The target was a histidine kinase from Bdellovibrionota, possibly a single domain of it: MKHISVEEFTTPAVHVVDQNASIDIAFKIMKDNGIRHLPVSDGNQIVGIISERDVMSIYGKSWCDGVLVKDFMNESVLAVNKDDSLGEVAYQLSSNKVGSAIVLNNRNRVYGIFTVTDALNALVEVFVDDAYKRSDLRN

The starting binder was a nanobody, numbered here sequentially along its chain: QVQLVESGGGLVQAEGSLRLSCLVSGDISGDNTLGWYRQAPGKQREFVARIASDGDTKYADSVRGRFTISKDNSKKTLYLQMGSLQPEDTAVYYCRLKTEDTYWGQGTQVTVSS

Folding the sequences together gives this model.
């Protein structure tokens, strides 16, 4: 089996939000850029991941004024390198029971976010798409 | 949804050159990775090249030094400049866009005759 890096199936993340930013700022970044997950920083390191689903659960409600990203972010951060094996990273998501990982480049800066959905899409691209294109298995 | 349309494929003699284009219906300046894959008859689809959102490029060993990936954000177009083509480069070439979702083009045939 050829080596497939997690990078190939990782959603790039050029945007990072501060943990003390308002939920409104996080939502605007997501909406303006068409993204559903944001890495969260404390100024020094990534301390969480916040999703569109997290933000949408409270967005637009009158009591959410002043609510901070750190109040809703997922703090269970698994970090991996972009060159790590796709299969090994998928295993780490499963064994650590987390829905996503922060993917770092070789300079320990955020490259992107790799999610369980990305892992499922990778299975489709690598194994299912080949099976469908090789219809001779049925004919 | 986002659509990808490849063009520029065709028949070319060995040692020749070809430029593939991939027109994307959506913005390509943000959080995404664009790439080229290829599939020869009877083989699995394989990675050829990708360009990351920061402009960083990566190539398969089999094409490094001969192929150049690039994009033009204003034209929403991904390119693959293929040089020193060999018969083993014969394949259907696919454009791929990775955002939080994955989008594929229909493919364009490249045939390199000896």
């Amino acid at each position: 089996m050829k080596h497939i890096s997690v990078e190939e199936f990782t959603t790039p993340a050029v945007h990072v939000v501060d943990q003390n930013a308002s939920i409104d700022i996080a939502f605007k970044i997501m909406k303006d850029n068409g993204i559903r997950h944001l890495p969260v920083s404390d100024g020094n390191q990534i301390v969480g991941i916040i999703s569109e689903r997290d933000v949408m659960s409270i967005y637009g409600k009158s009591w959410c004024d002043g609510v901070l990203v750190k109040d809703f972010m997922n703090e269970s951060v698994l970090a991996v390198n972009k060159d790590d094996s796709l299969g090994e990273v998928a295993y780490q998501l499963s064994s650590n029971k987390v829905g996503s990982a922060i993917v770092l480049n070789n300079r320990n800066r955020v490259y992107g976010i790799f999610t369980v959905t990305d892992a499922l899409n990778a299975l489709v691209e690598v194994f299912v798409d080949d099976a469908y294109k090789r219809s001779d298995l049925r004919n | 949804q986002v659509q990808l349309v490849e063009s520029g494929g065709g028949l070319v003699q060995a040692e020749g050159s070809l430029r593939l284009s991939c027109l994307v219906s959506g913005d390509i300046s943000g959080d995404n990775t664009l790439g080229w894959y290829r599939q020869a008859p009877g083989k699995q689809r394989e990675f050829v090249a990708r360009i990351a959102s920061d402009g960083d490029t990566k190539y398969a060993d089999s094409v490094r030094g001969r192929f150049t990936i690039s994009k033009d954000n204003s034209k929403k177009t991904l390119y693959l400049q293929m040089g020193s083509l060999q018969p083993e480069d014969t394949a259907v070439y696919y454009c791929r866009l990775k955002t939080e979702d994955t989008y594929w083009g229909q493919g364009t045939q490249v045939t390199v005759s000896s």

All structures and binding effects described here were computed, and none was measured in an experiment.

## Mutant 1: positions 96, 99 and 100

The binder's CDR3 loop received serine in place of Arg96, phenylalanine in place of Thr99 and arginine in place of Glu100. Arg96 had formed a salt bridge with target Glu125, Glu100 another with target Arg36, and the Thr99 backbone a hydrogen bond with target Thr11.

As a result of these swaps, predicted affinity fell sharply, and the starting design remained the running best. No reliable bound structure emerged. Reversing the charge beside Arg36 plausibly hurt, though its share could not be isolated.

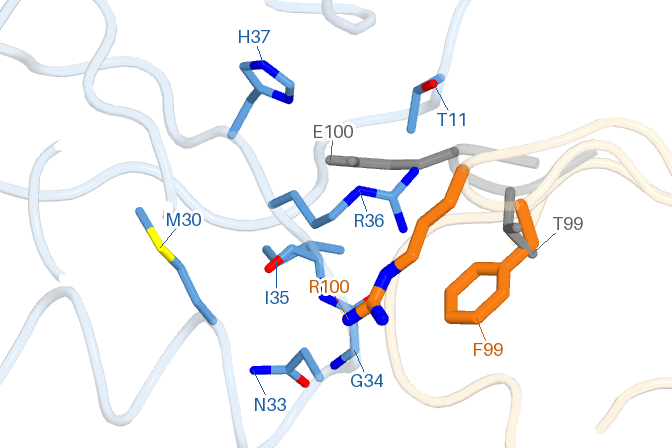
Arginine in place of Glu100 and phenylalanine in place of Thr99, overlaid on the earlier pose near target Thr11 and Arg36, with old side chains gray, new ones orange and target residues blue. Throughout, dashed lines are the polar contacts of just the one model drawn; the text goes by what most predictions agree on, which may be fewer bonds.

## Mutant 2: position 31

Threonine went in place of Asp31, a CDR1 residue that had hydrogen-bonded to the target's His15 and Val14 backbone and rested against Val14 and Ile35.

With the running best as the baseline, the swap lowered predicted affinity. The binder could not be placed with confidence; perhaps neutral, branched threonine failed to reproduce aspartate's hydrogen bonds.

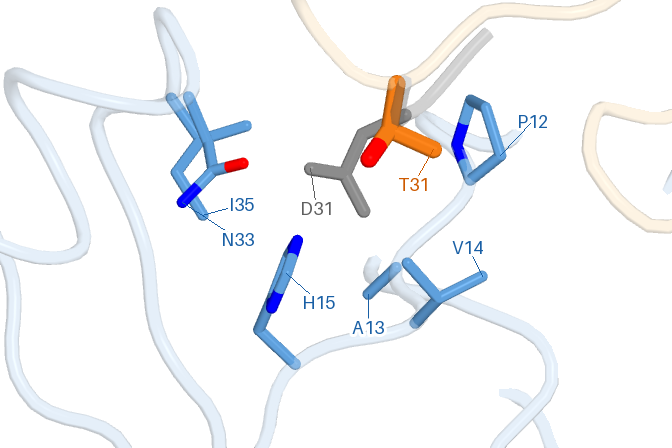
Threonine in place of Asp31, near target Val14, His15 and Ile35.

## Mutant 3: position 52

In CDR2, glycine went in place of Ala52, which had only grazed target Tyr111.

This mutant was predicted to bind less strongly than the running best. Gly52 made no lasting contact and the binder shifted, separating its Lys98 from target Thr10 and its Glu100 from target Ile35. Alanine may have helped keep the loop in shape.

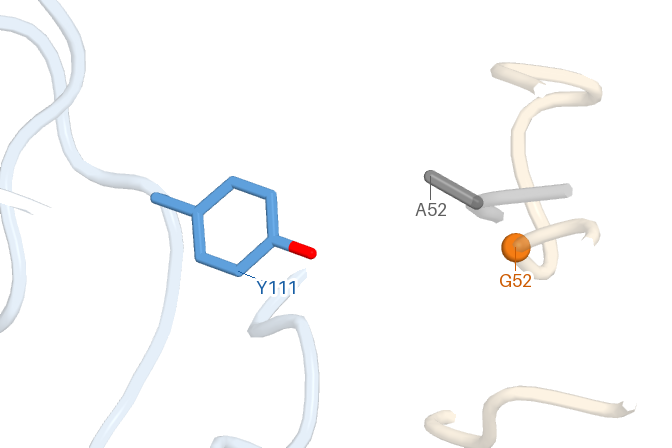
Glycine in place of Ala52, near target Tyr111.

## Mutant 4: positions 31, 101 and 102

This mutant combined threonine in place of Asp31, asparagine in place of Asp101 and tyrosine in place of Thr102. On the target, Asp31 had engaged Val14, His15 and Ile35, Asp101 had paired with Arg36, and Thr102 had brushed Glu125.

Binding was expected to decrease greatly relative to the running best. No dependable complex was obtained. Since Thr31 alone had cost less, the CDR3 swaps probably added to the damage.

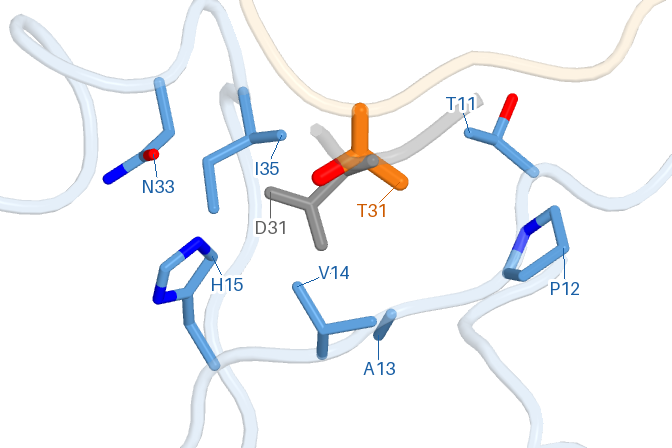
Threonine in place of Asp31, with target Pro12, Val14 and His15.

## Mutant 5: position 99

Tyrosine went in place of Thr99, which had bonded to target Thr11 through its backbone.

For this mutant, the modelled strength of binding shrank drastically. Its position on the target was uncertain. Tyrosine could in principle make the same backbone bond, so difficulty accommodating its large ring was a likelier cause.

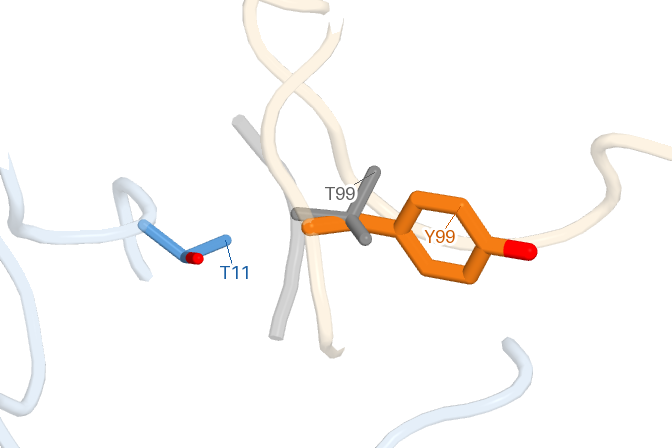
Tyrosine in place of Thr99, beside target Thr11.

## Mutant 6: position 98

Glutamine went in place of Lys98, which had lain against the target's Phe9 and Thr10, hydrogen-bonded to Thr11 and formed a salt bridge with Asp118.

Against the target, this mutant was predicted to perform far worse than the running best. It had no credible docking position. Glutamine can hydrogen-bond but is shorter and uncharged, suggesting that lysine's reach and positive charge mattered.

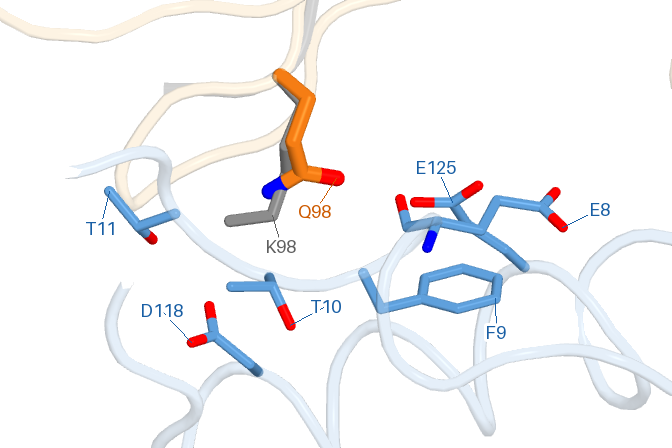
Glutamine in place of Lys98, overlaid on the earlier pose near target Phe9, Thr11 and Asp118.

## Mutant 7: position 96

Glycine went in place of Arg96, which had linked the target's Glu8 backbone, by a hydrogen bond, and Glu125, by a salt bridge.

As a result, computed affinity dropped steeply. No trustworthy structure was available, but removing the side chain presumably broke both links. Losing Arg96 might therefore have sufficed to harm the first mutant too.

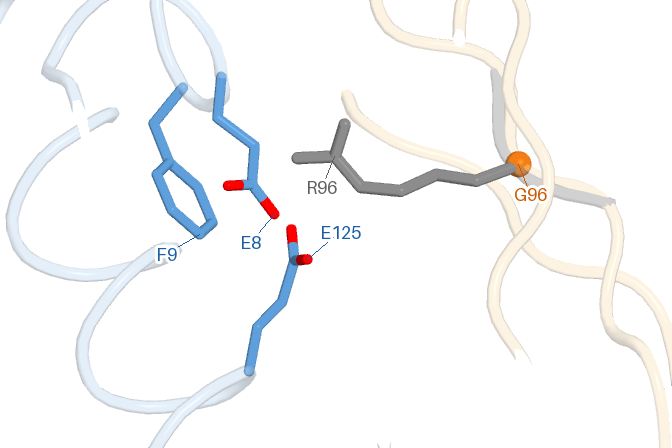
Glycine in place of Arg96, overlaid on the earlier pose near target Glu8 and Glu125.

## Mutant 8: positions 50, 52 and 102

The swaps were glycine in place of Arg50, threonine in place of Ala52 and glutamine in place of Thr102. Arg50 had paired with target Glu7 while sitting near the like-charged target Lys82. Ala52 and Thr102 had skimmed target Tyr111 and Glu125, respectively.

Compared with the running best, these swaps greatly lowered predicted affinity. The bound arrangement was unresolved, and loss of the Glu7 salt bridge was only one possible cause.

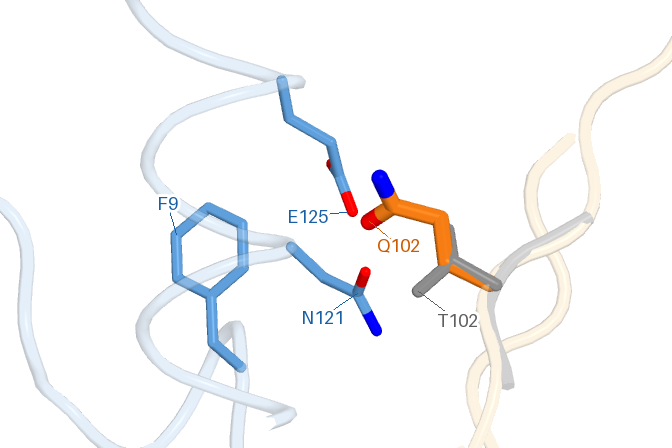
Glutamine in place of Thr102, overlaid on the earlier pose near target Phe9, Asn121 and Glu125.

## Mutant 9: position 99

Histidine went in place of Thr99, the backbone partner of target Thr11.

The mutant was predicted to bind about as strongly as the running best and was not kept. His99 retained the Thr11 bond and added hydrogen bonds to the backbone of target Asn33 and Gly34. However, binder Asp101 lost target Arg36, and binder Glu100 lost the target's His37 backbone. Gains and losses may have cancelled, with histidine's smaller ring fitting where tyrosine's apparently had not.

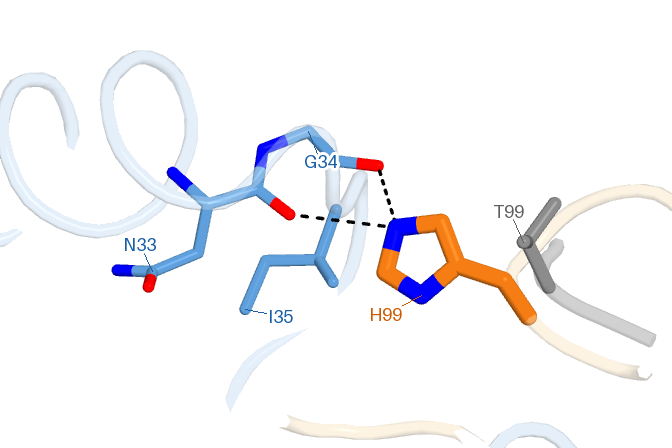
Histidine in place of Thr99, near target Asn33, Gly34 and Ile35.

## Mutant 10: position 33

In CDR1, valine went in place of Thr33, which had lightly touched target Pro12 and Tyr111.

Binding was expected to stay roughly level, and the running best was unchanged. Val33 settled against Pro12. Valine has nearly threonine's shape, with a methyl for the hydroxyl, so the change was probably too modest to matter.

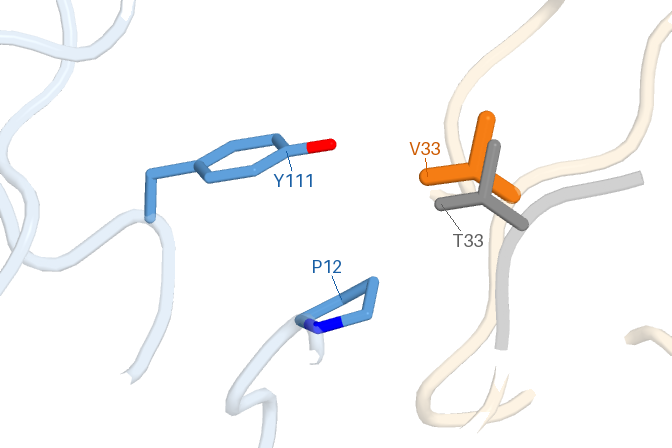
Valine in place of Thr33, near target Pro12 and Tyr111.

## Mutant 11: positions 33, 58 and 99

This mutant carried leucine in place of Thr33, serine in place of Lys58 and glycine in place of Thr99. On the target, Thr33 had grazed Pro12 and Tyr111, Lys58 had formed a salt bridge with Glu7, and Thr99 had bonded to Thr11.

The predicted strength of binding grew, and this became the running best. The binder shifted, bringing its Leu33 and Arg50 against target Glu7, while Ser58 and Gly99 made only faint contact. Target Lys82 gained a salt bridge with binder Asp56 and no longer lay near Arg50, although binder Asp31 lost target His15 and Ile35. Better packing and charge pairing may have outweighed the losses, but no single swap could be credited.

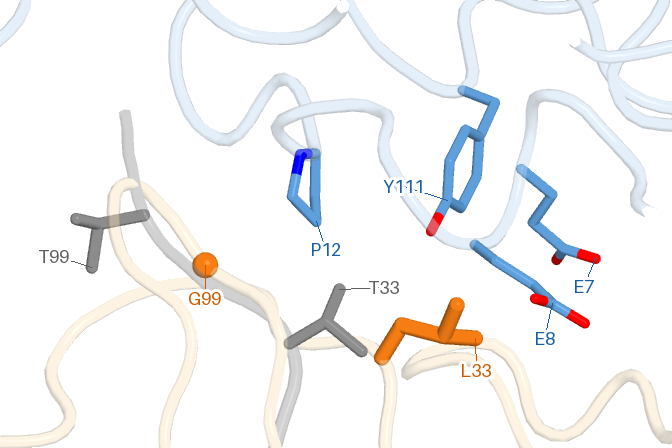
Leucine in place of Thr33 and glycine in place of Thr99, with target Glu7, Glu8 and Pro12.

## Mutant 12: position 30

Arginine went in place of Gly30, a CDR1 residue with no stable contact with the target.

This mutant performed better than the running best in the predictions and replaced it. Arg30 made no persistent contact either, so the contacts did not explain the gain.

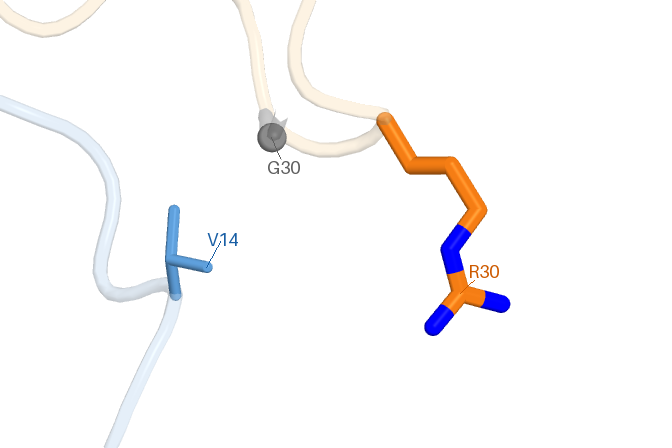
Arginine in place of Gly30, with target Val14.

## Mutant 13: positions 33, 53 and 99

The swaps were isoleucine in place of Leu33, threonine in place of Ser53 and threonine in place of Gly99. Leu33 had rested on target Glu7 and Glu8, Ser53 had lacked a regular partner, and Gly99 had brushed target Thr11 and Pro12.

As a result of these swaps, predicted affinity decreased greatly. Ile33 lay against target Pro12 and Tyr111 instead, Thr53 met target Val14, and Thr99 made little contact. New contacts thus did not guarantee improvement; giving up leucine's fit against the glutamates may have cost more.

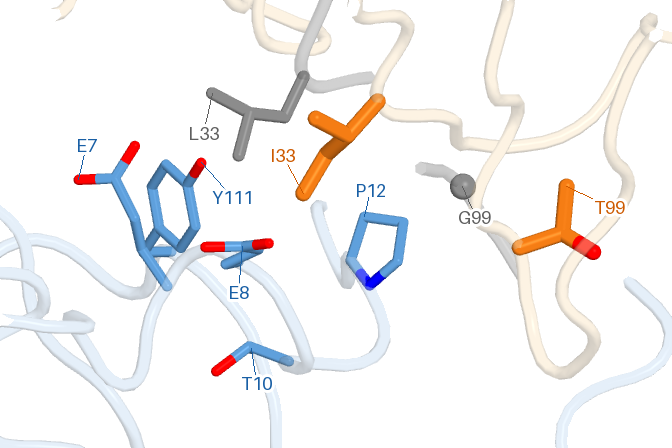
Isoleucine in place of Leu33 and threonine in place of Gly99, with target Glu7, Glu8, Pro12 and Tyr111.

## Mutant 14: positions 31, 50 and 56

Histidine went in place of Asp31, lysine in place of Arg50 and phenylalanine in place of Asp56. On the target, Asp31 had touched Val14, Arg50 had bonded to Ser5 and formed salt bridges with Glu7 and Glu8, and Asp56 had paired with Lys82 while lying near Glu7.

Taking the running best as the baseline, the swaps sharply lowered computed affinity. No convincing complex emerged. Phenylalanine cannot form a salt bridge, and lysine lacks arginine's broad bonding group, so the charged network probably suffered.

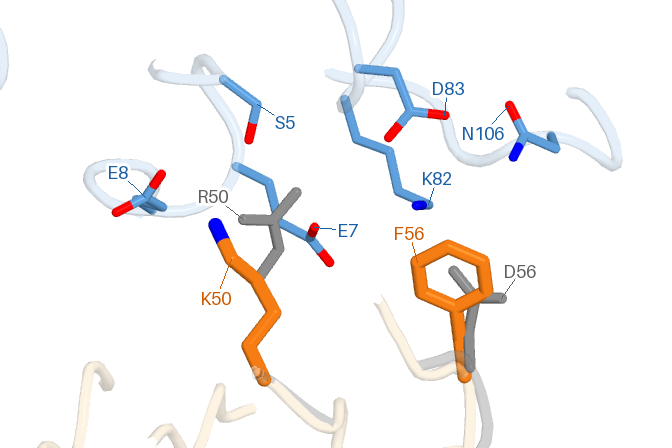
Lysine in place of Arg50 and phenylalanine in place of Asp56, overlaid on the earlier pose near target Ser5, Glu7, Glu8 and Lys82.

## Mutant 15: positions 33, 52 and 99

This mutant had isoleucine in place of Leu33, valine in place of Ala52 and threonine in place of Gly99. On the target, Leu33 had lain against Glu7 and Glu8, Ala52 had grazed Glu7 and Tyr111, and Gly99 had skimmed Thr11 and Pro12.

It was predicted to bind far less strongly than the running best. Ile33 again met target Pro12 and Tyr111, Val52 also leaned on Tyr111, and binder Asp56 lost its bridge to target Lys82. Ile33 and Thr99, shared with mutant 13, were the likeliest causes, though their effects could not be separated.

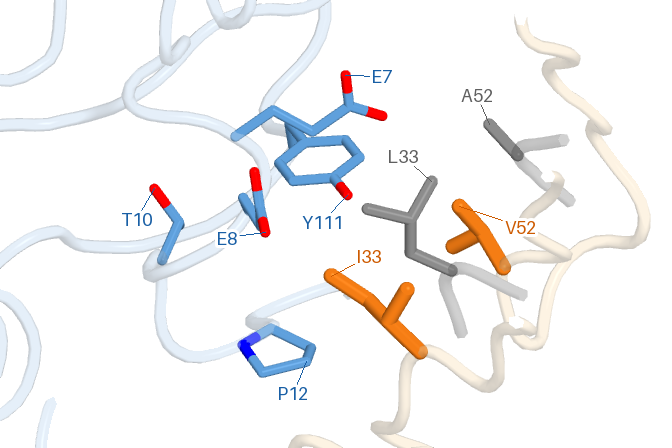
Isoleucine in place of Leu33 and valine in place of Ala52, with target Glu7, Pro12 and Tyr111.

## Mutant 16: positions 33, 56 and 58

Tryptophan went in place of both Leu33 and Ser58, and glutamine in place of Asp56. Leu33 had contacted target Glu7 and Glu8, Asp56 had paired with target Lys82, and Ser58 had just reached Glu7 and Lys82.

Binding was expected to fall far below that of the running best. The binder could not be reliably positioned. The bulky rings may have crowded this patch, while glutamine removed the charge facing Lys82.

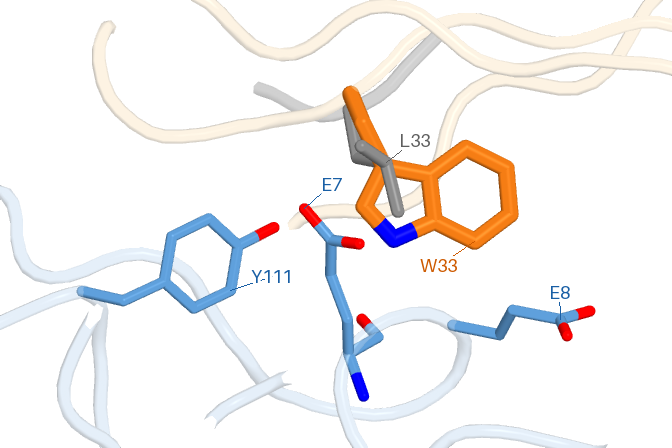
Tryptophan in place of Leu33, overlaid on the earlier pose near target Glu7, Glu8 and Tyr111.

## Mutant 17: position 31

Glycine went in place of Asp31, which by now only rested against target Val14.

For this mutant, the predicted strength of binding grew, making it the running best. Gly31 merely brushed target Pro12 and Val14, while in this design's complex the neighbouring Arg30 lay against Val14 and hydrogen-bonded to its backbone. Glycine may have given the loop room to settle. Unlike threonine in mutant 2, it replaced an aspartate that had already lost its hydrogen bonds to the target.

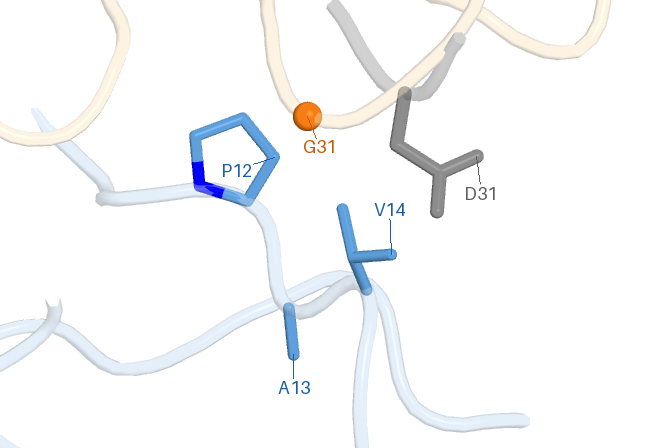
Glycine in place of Asp31, near target Pro12, Ala13 and Val14.

## Mutant 18: positions 33, 50 and 96

The swaps were histidine in place of Leu33, lysine in place of Arg50 and proline in place of Arg96. Leu33 and Arg50 had both engaged target Glu7 and Glu8, with Arg50 also reaching target Ser5. Arg96 had held the target's Glu8 backbone and Glu125.

Against the target, this mutant was predicted to perform far worse than the running best. Its contacts could not be established. Losing Arg96 was a likely contributor, given mutant 7, and proline may also have distorted the base of CDR3.

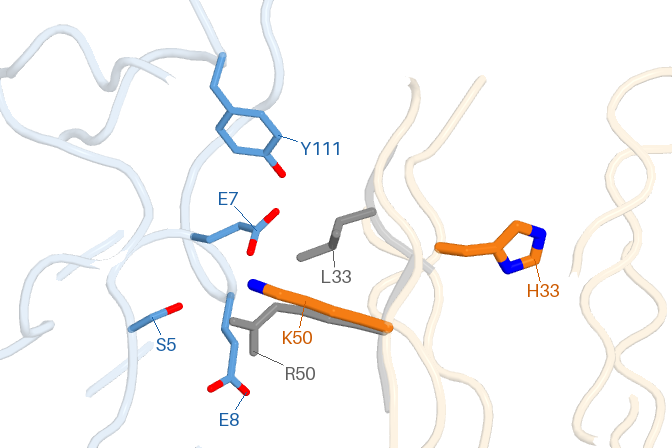
Lysine in place of Arg50 and histidine in place of Leu33, overlaid on the earlier pose near target Ser5, Glu7 and Glu8.

## What the predictions favored

The overall best was mutant 17, carrying Arg30, Gly31, Leu33, Ser58 and Gly99. Its predicted binding was far better than the starting design's, although its interface was modelled with only moderate confidence.

Its sequence was: QVQLVESGGGLVQAEGSLRLSCLVSGDISRGNLLGWYRQAPGKQREFVARIASDGDTSYADSVRGRFTISKDNSKKTLYLQMGSLQPEDTAVYYCRLKGEDTYWGQGTQVTVSS

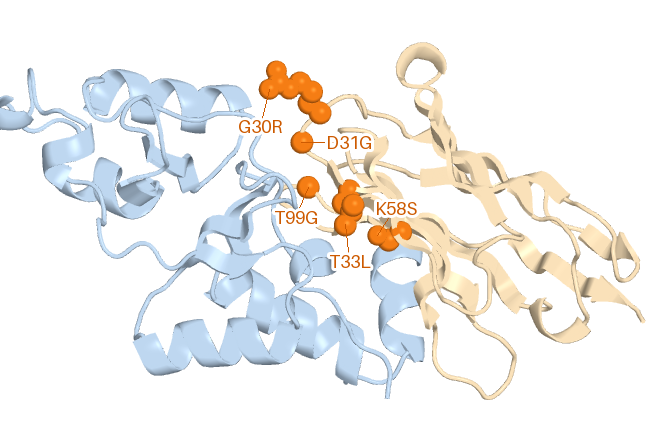
The final complex, with the target pale blue, the binder pale orange and side chains that differ from the start as orange spheres.

The predictions favored a binder that matched the target's charges. The clearest needs were long, positive side chains in CDR3: Arg96 for target Glu125 and the Glu8 backbone, and Lys98 for target Asp118 and Thr11. Binder Arg50 paired with target Glu7 and Glu8, Asp56 with target Lys82, and Glu100 with target Arg36, though these three were changed only in combinations. The framework's Tyr37, Gln39, Arg45 and Trp104 also met the target but were never varied.

Around those charges, the favored binder had leucine at 33 against target Glu7 and Glu8, arginine at 30 followed by glycine near target Val14, and alanine retained at 52. Small residues at 58 and 99 were favored as a set with Leu33. The predictions argued against removing the charge at 96 or 98, and against tyrosine at 99, glycine at 52 or threonine at 31 in the starting design. They also disfavored combinations that replaced Leu33 or disturbed the salt bridges of Arg50, Asp56 and Glu100.